# Side-chain changes in a minibinder against a Streptomyces response regulator

The target is a response regulator from Streptomyces, possibly a single domain of it.

Target sequence: MLVVDDEPHLREQLTQTFLLAGYRVTCAAGGVQALNAAVAEPPDLVVLDVGLPDIDGWEVARQLRRLGRGGPVLFLTTGPAPTEADDPLGEFGGRTGDARIPKPLRLEEVVRRASEALAAENAEGG

Starting binder sequence: PSYYEANGQLIDDIKNAFDNIEKMGYSDENEALIDLLLKIILKFIPKEEAKEVLKEMLEKYPDDERVKEVLKEIEQ

Computed backbone of the complex, before any changes:
């Protein structure tokens, strides 16, 4: 799986949490780095901060989708409900497996949502 | 400092992204990625370093009109 967040402490916490849950984890600190990692080794799930410094996370997810690289995306958002400005076309709100998790994060919930996202993607038959 | 302020890291990541596009070959999906990378260069990379990156990219993609266009904008 790929964990994308520019905040080093949160990125490390997410990484350790998913390693302990049995995932193989690749990390990225920015959107360009995330795209490079996904091309080199396509992840089966992406945990993606929308507030990245180089590219917004919605655009990263759009590019991953265009390239056929990445699985379902768990978007880490700054509020309980995204605005239309976060996803103006609604491209990620109705897709199977994609989810939005508002900050502050509960790490147990992030792991549970990741498991649910992977289960939904597998049921769809890829 | 943020990922931006570490310009060396962003420049290296951009160069890596173009290398990945070269390995994958040209396609409509890869063209969208090239456009995004060029926007990042214009927005976040200092002008003199952006010129150097774009000139290196033209050595790999000498016929890419998007790279030529962006280089012209920076040189103005």

All structures and effects on binding are computational predictions, not measurements.

## Trial 1: Asn20 to Arg and Leu36 to Phe

Binder Asn20 changes to Arg and Leu36 to Phe, and predicted affinity falls sharply. In the starting design, Asn20 hydrogen-bonds to target Asn36 and touches target Val39, while Leu36 lies against target Ile55, Glu59 and Gln63. The variant cannot be placed reliably on the target. Either larger side chain may crowd the interface, and the starting design remains the current lead.

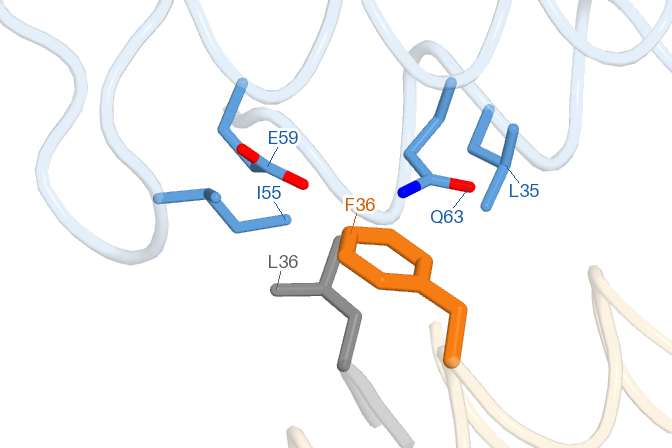
Binder Leu36 to Phe, with the old side chain gray, the new one orange, and target Leu35, Ile55, Glu59 and Gln63 blue. Here and below, any dashes link polar atoms that lie close in one sampled model; the description keeps to bonds found in a majority of the models.

## Trial 2: Tyr4 to Ile and Ile40 to Val

After binder Tyr4 changes to Ile and Ile40 to Val, predicted affinity is higher. Loop residue 4 still meets target Pro53 and Asp54, and residue 40, in helix 2, still meets target Ile55. Binder Tyr3 and Asp13 gain hydrogen bonds to target Gln33, and binder Leu10 reaches target Val32. One or both smaller side chains may let the binder settle closer. This variant becomes the current lead.

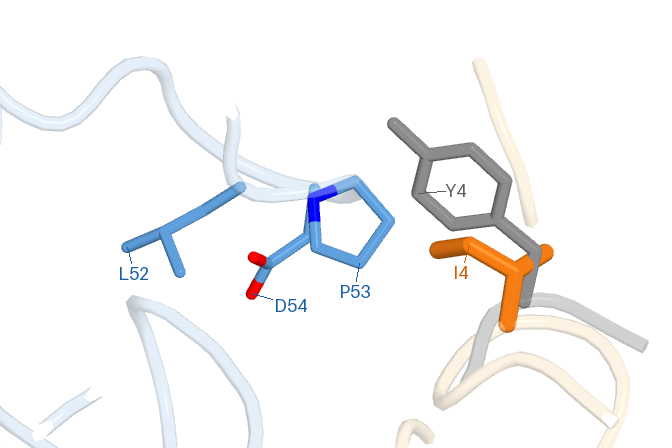
Binder Tyr4 to Ile beside target Leu52, Pro53 and Asp54.

## Trial 3: Gln9 to Phe and Val40 to Ile

In predicted binding, Gln9 to Phe with Val40 to Ile makes the binder inferior to the current lead. Gln9, in helix 1, grazes target Gln33, whereas Phe finds no lasting partner. Ile40 keeps the contact with target Ile55, but binder Tyr3 and Asp13 lose their hydrogen bonds to target Gln33, which may explain the decline.

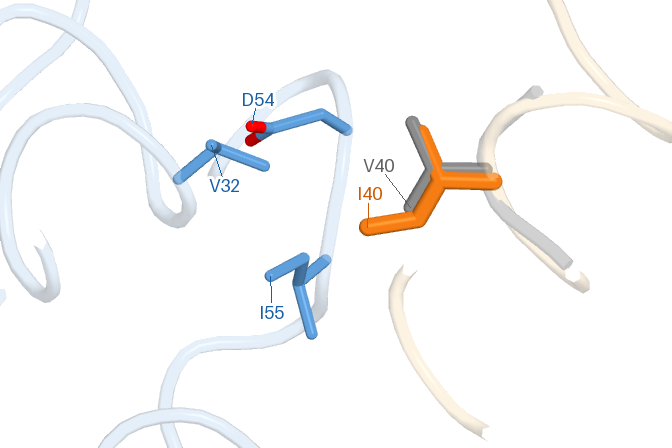
Binder Val40 to Ile beside target Val32, Asp54 and Ile55.

## Trial 4: Leu37 to Arg and Phe44 to Leu

Owing to binder Leu37 to Arg and Phe44 to Leu, the complex is predicted to weaken greatly. These helix 2 residues originally rest on target Val32 and Asp54, respectively, and the variant has no dependable binding arrangement. Placing a charge against nonpolar Val32 is a plausible cause, although losing the aromatic ring may contribute.

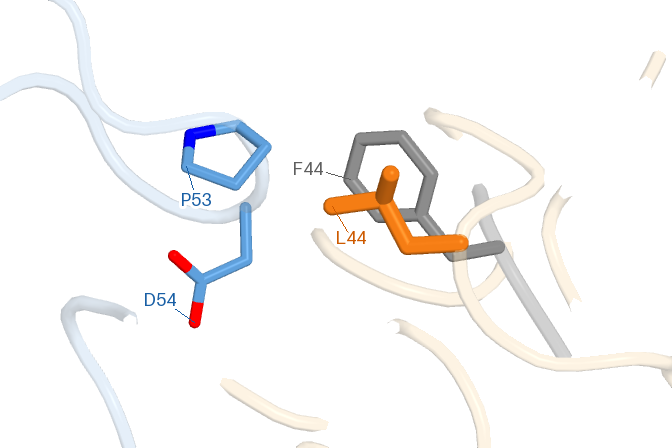
Binder Phe44 to Leu, overlaid on the earlier design's pose, beside target Pro53 and Asp54.

## Trial 5: Asp13 to Pro and Ala17 to Thr

With binder Asp13 to Pro and Ala17 to Thr, modelled binding gets worse. Pro13 touches target Val32, Gln33 and Asn36 but lacks the hydrogen bonds that Asp makes to the latter two. Thr17, like Ala, hydrogen-bonds to target Asn36. Contacts form elsewhere, yet binder Tyr3 loses target Ala29, Gly30 and its bond to Gln33. Proline, having no backbone NH, may also distort helix 1.

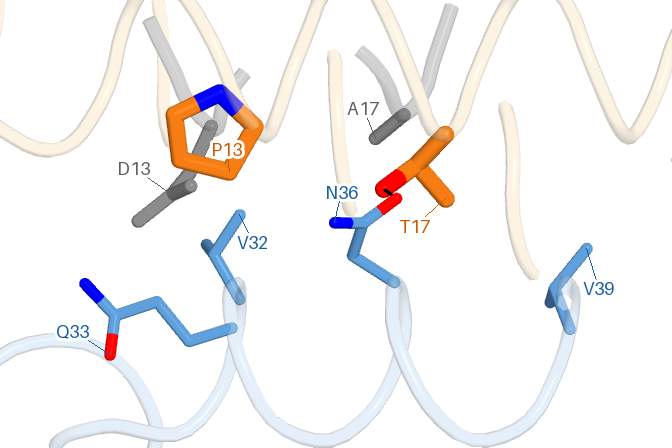
Binder Asp13 to Pro and Ala17 to Thr beside target Val32, Gln33, Asn36 and Val39.

## Trial 6: Ile4 to Thr and Met24 to Gln

Binder Ile4 changes to Thr and Met24 to Gln, and predicted affinity is roughly maintained. Thr, branched like Ile, preserves the contacts with target Pro53 and Asp54. Gln24, in helix 1, only skims target Val39, which Met lies against, and binder Ala32 loses target Arg66. These losses appear tolerable, but the current lead is unchanged.

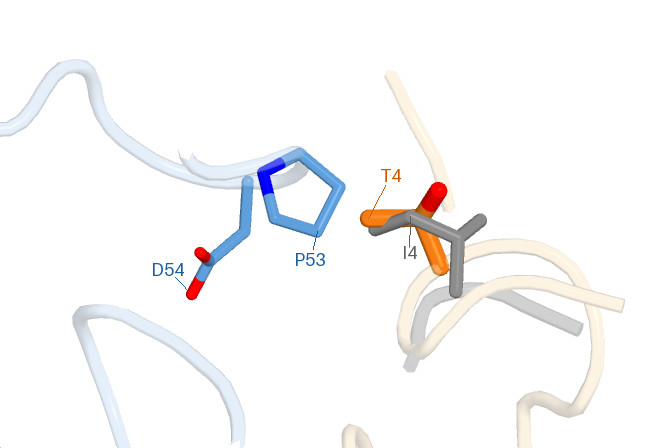
Binder Ile4 to Thr beside target Pro53 and Asp54.

## Trial 7: Met24 to Val and Leu36 to Met

After binder Met24 changes to Val and Leu36 to Met, predicted affinity is lower. The shorter Val24 only brushes target Val39 and Arg69, and binder Glu29 loses target Arg66. Met36 retains the partners of Leu and adds target Leu35, but this wider reach does not rescue the pair.

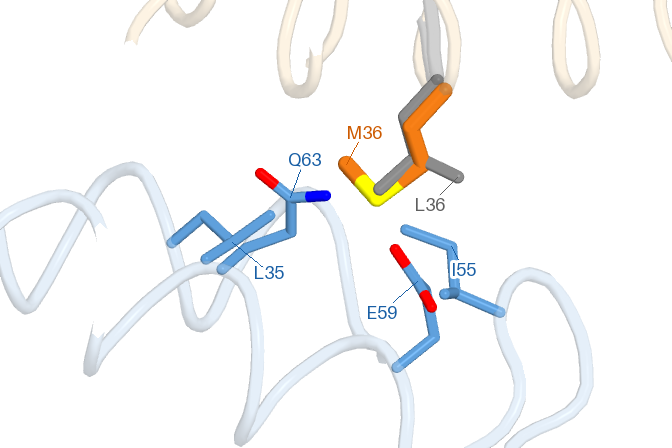
Binder Leu36 to Met beside target Leu35, Ile55, Glu59 and Gln63.

## Trial 8: Leu10 to Ile and Val40 to Ile

In expected affinity, Leu10 to Ile with Val40 to Ile leaves the binder below the current lead. Residue 10, in helix 1, trades target Val32 for a marginal contact with target Asp54, while residue 40 stays on target Ile55. Binder Tyr3 loses target Gln33, as in trial 3. The shared Ile40 may be responsible, although neither trial isolates it.

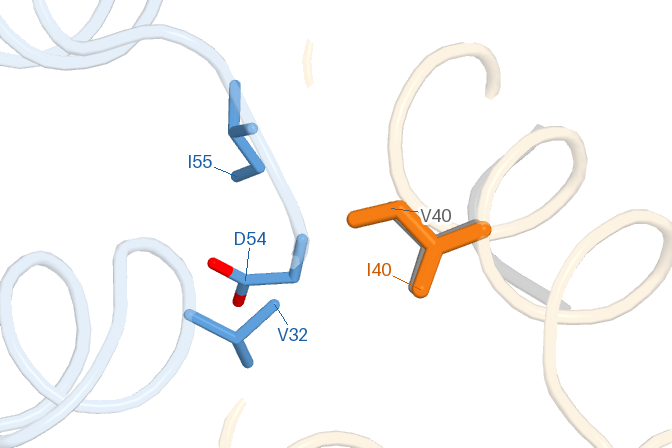
Binder Val40 to Ile with target Val32, Asp54 and Ile55.

## Trial 9: Leu10 to Trp and Asn16 to Ser

Binder Leu10 to Trp and Asn16 to Ser together weaken the modelled complex greatly. Trp10 leaves target Val32 and scarcely reaches target Asp54, suggesting that its rings do not fit where Leu does. The shorter Ser16 keeps little of the contact with target Asn36, and binder Tyr3 loses target Gln33 and Asp54.

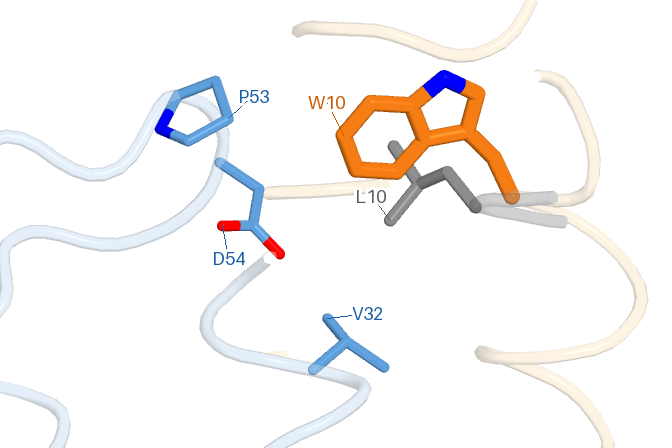
Binder Leu10 to Trp beside target Val32, Pro53 and Asp54.

## Trial 10: Ala17 to Leu and Glu69 to Lys

With binder Ala17 to Leu and Glu69 to Lys, predicted binding gets better. Leu17 keeps the backbone hydrogen bond to target Asn36 and adds packing against target Leu35 and Asn36. Binder Asn16 gains a hydrogen bond to that asparagine, and binder Leu33 reaches target Gln63. In exchange, binder Asn20 loses its contacts and binder Asp13 leaves target Val32.

Residue 69, in helix 4, has no persistent target contact in either form, so the added nonpolar surface of Leu17 is the likelier cause. Both changes enter the current lead.

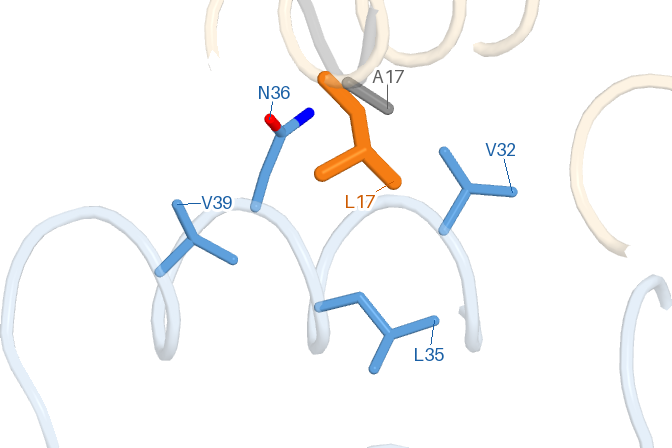
Binder Ala17 to Leu beside target Val32, Leu35, Asn36 and Val39.

## Trial 11: Tyr26 to Pro and Phe44 to His

Binder Tyr26 changes to Pro and Phe44 to His, and predicted affinity improves. His44 keeps a ring against target Asp54 and adds a hydrogen bond to its backbone, which the Phe ring cannot make. Neither residue at position 26 engages the target, though Pro may stiffen that loop. The contributions cannot be separated, and both changes join the current lead.

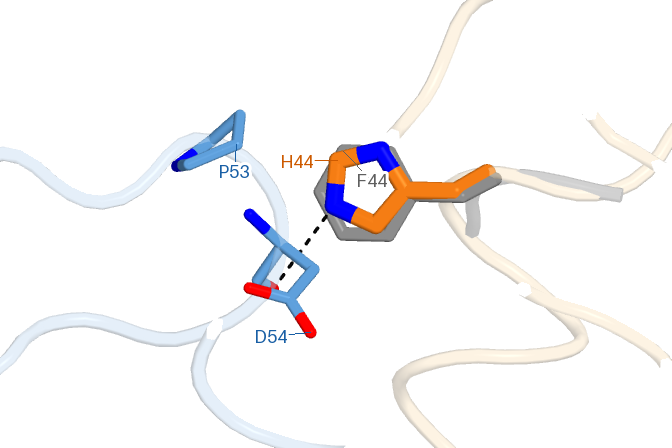
Binder Phe44 to His beside target Pro53 and Asp54.

## Trial 12: Gln9 to Asn and Met24 to Trp

After binder Gln9 changes to Asn and Met24 to Trp, predicted affinity is much lower. Asn9 gives up a faint contact with target Gln33. Met24 by now only grazes target Val39, whereas Trp lies against target Val39 and Leu67, and binder Asp13 regains target Val32. The contacts do not explain so large a decline.

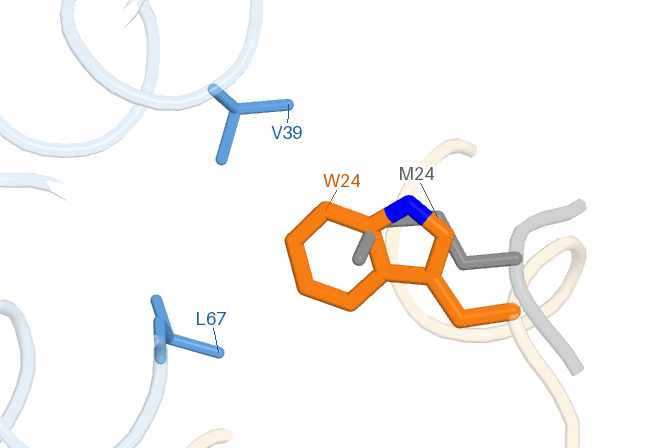
Binder Met24 to Trp beside target Val39 and Leu67.

## Trial 13: Ile4 to Tyr and Glu29 to Lys

In computed binding, Ile4 to Tyr with Glu29 to Lys makes the binder inferior to the current lead. Tyr4 keeps target Pro53, but both it and binder Tyr3 lose target Asp54, and binder Asp13 loses its bond to target Gln33. Lys29, in helix 2, retains target Arg66 and adds target Leu67, yet its positive charge may repel the arginine.

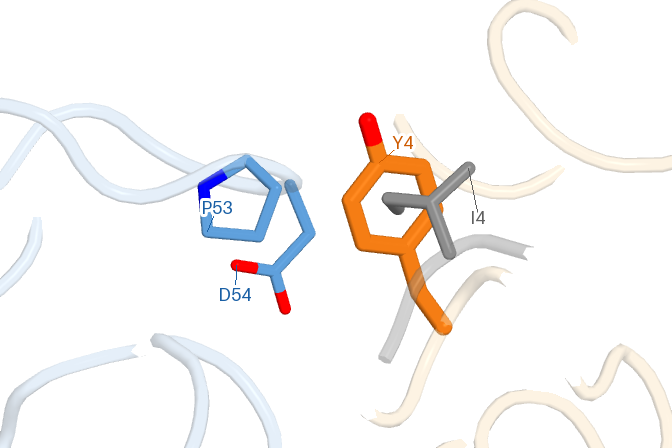
Binder Ile4 to Tyr beside target Pro53 and Asp54.

## Trial 14: Tyr3 to Phe and Leu33 to Lys

Owing to binder Tyr3 to Phe and Leu33 to Lys, the complex is predicted to weaken severely. In the current lead, loop residue Tyr3 touches target Ala29, Gly30, Gln33 and Asp54 and hydrogen-bonds to the Gln33 backbone, while Leu33, in helix 2, meets target Gln63. The variant's placement is uncertain. Removing the hydroxyl, introducing a charge at a packed position, or both could be responsible.

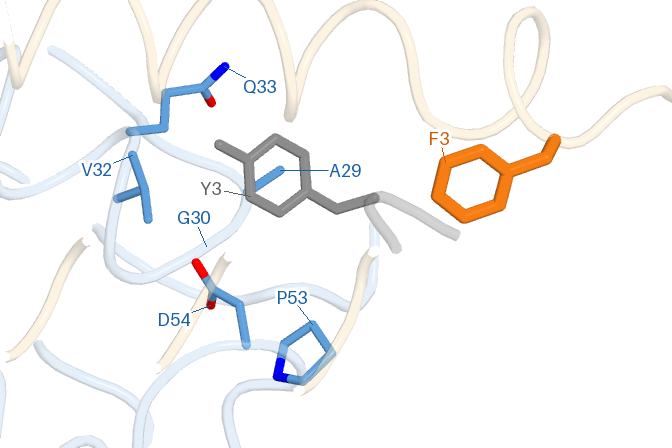
Binder Tyr3 to Phe, overlaid on the earlier design's pose, near target Ala29, Gly30, Gln33 and Asp54.

## Trial 15: Asn16 to Glu and Ile21 to Val

With binder Asn16 to Glu and Ile21 to Val, both in helix 1, predicted binding stays about level. Glu16 touches target Asn36 without the former hydrogen bond, residue 21 has no stable target contact either way, and binder Tyr3 gains target Pro53. That bond seems dispensable, but neither change is kept.

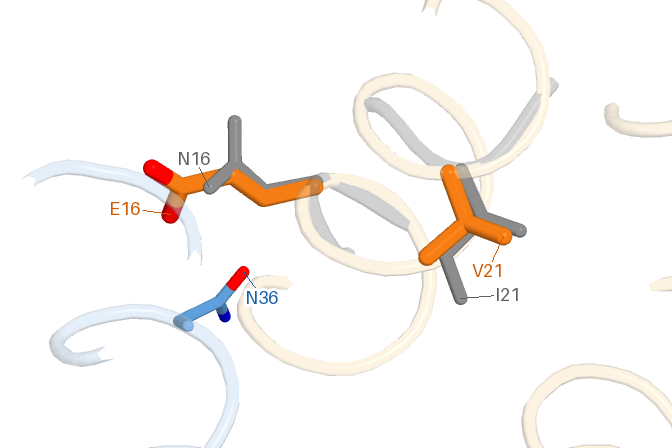
Binder Asn16 to Glu and Ile21 to Val with target Asn36.

## Trial 16: Ile14 to Lys and Glu29 to Tyr

Binder Ile14 changes to Lys and Glu29 to Tyr, and predicted affinity drops steeply. Ile14, in helix 1, rests on target Val32 and Glu29 on target Arg66, but no reliable complex emerges for the variant. Lys would bring a charge to a nonpolar contact, and Tyr would remove a probably favorable charge pairing.

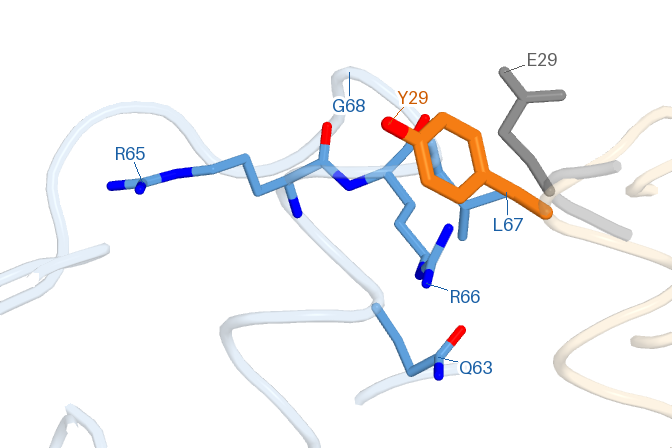
Binder Glu29 to Tyr, overlaid on the earlier design's pose, near target Gln63, Arg65, Arg66 and Leu67.

## The final design and what the predictions favor

The best design comes from trial 11 and is predicted to bind far better than the start. It carries Tyr4 to Ile, Ala17 to Leu, Tyr26 to Pro, Ile40 to Val, Phe44 to His and Glu69 to Lys.

Final binder sequence: PSYIEANGQLIDDIKNLFDNIEKMGPSDENEALIDLLLKVILKHIPKEEAKEVLKEMLEKYPDDERVKKVLKEIEQ

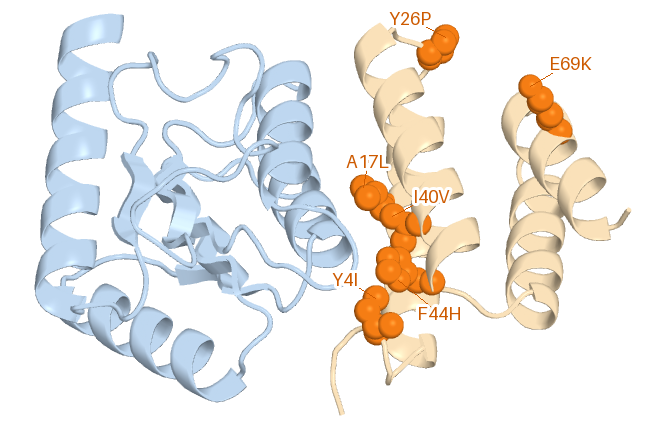
The final complex, with the target pale blue, the binder pale orange and side chains that differ from the start as orange spheres.

Because the changes come in pairs, individual preferences remain inferences. The predictions favor aliphatic binder side chains of moderate size: Leu10, Ile14 and Leu37 around target Val32, Leu17 against target Leu35, Leu33 against target Gln63, and Leu36 and Val40 against target Ile55. Binder position 4 suits a compact branched residue, Ile or Thr, beside target Pro53 and Asp54.

The favored polar contacts are hydrogen bonds from binder Tyr3 and Asp13 to target Gln33 and from binder His44 to the backbone of target Asp54, with binder Glu29 beside target Arg66. The predictions argue against positive charges at binder positions 14, 20, 29, 33 and 37, bulky aromatics at 4, 10, 24 and 36, and proline at 13.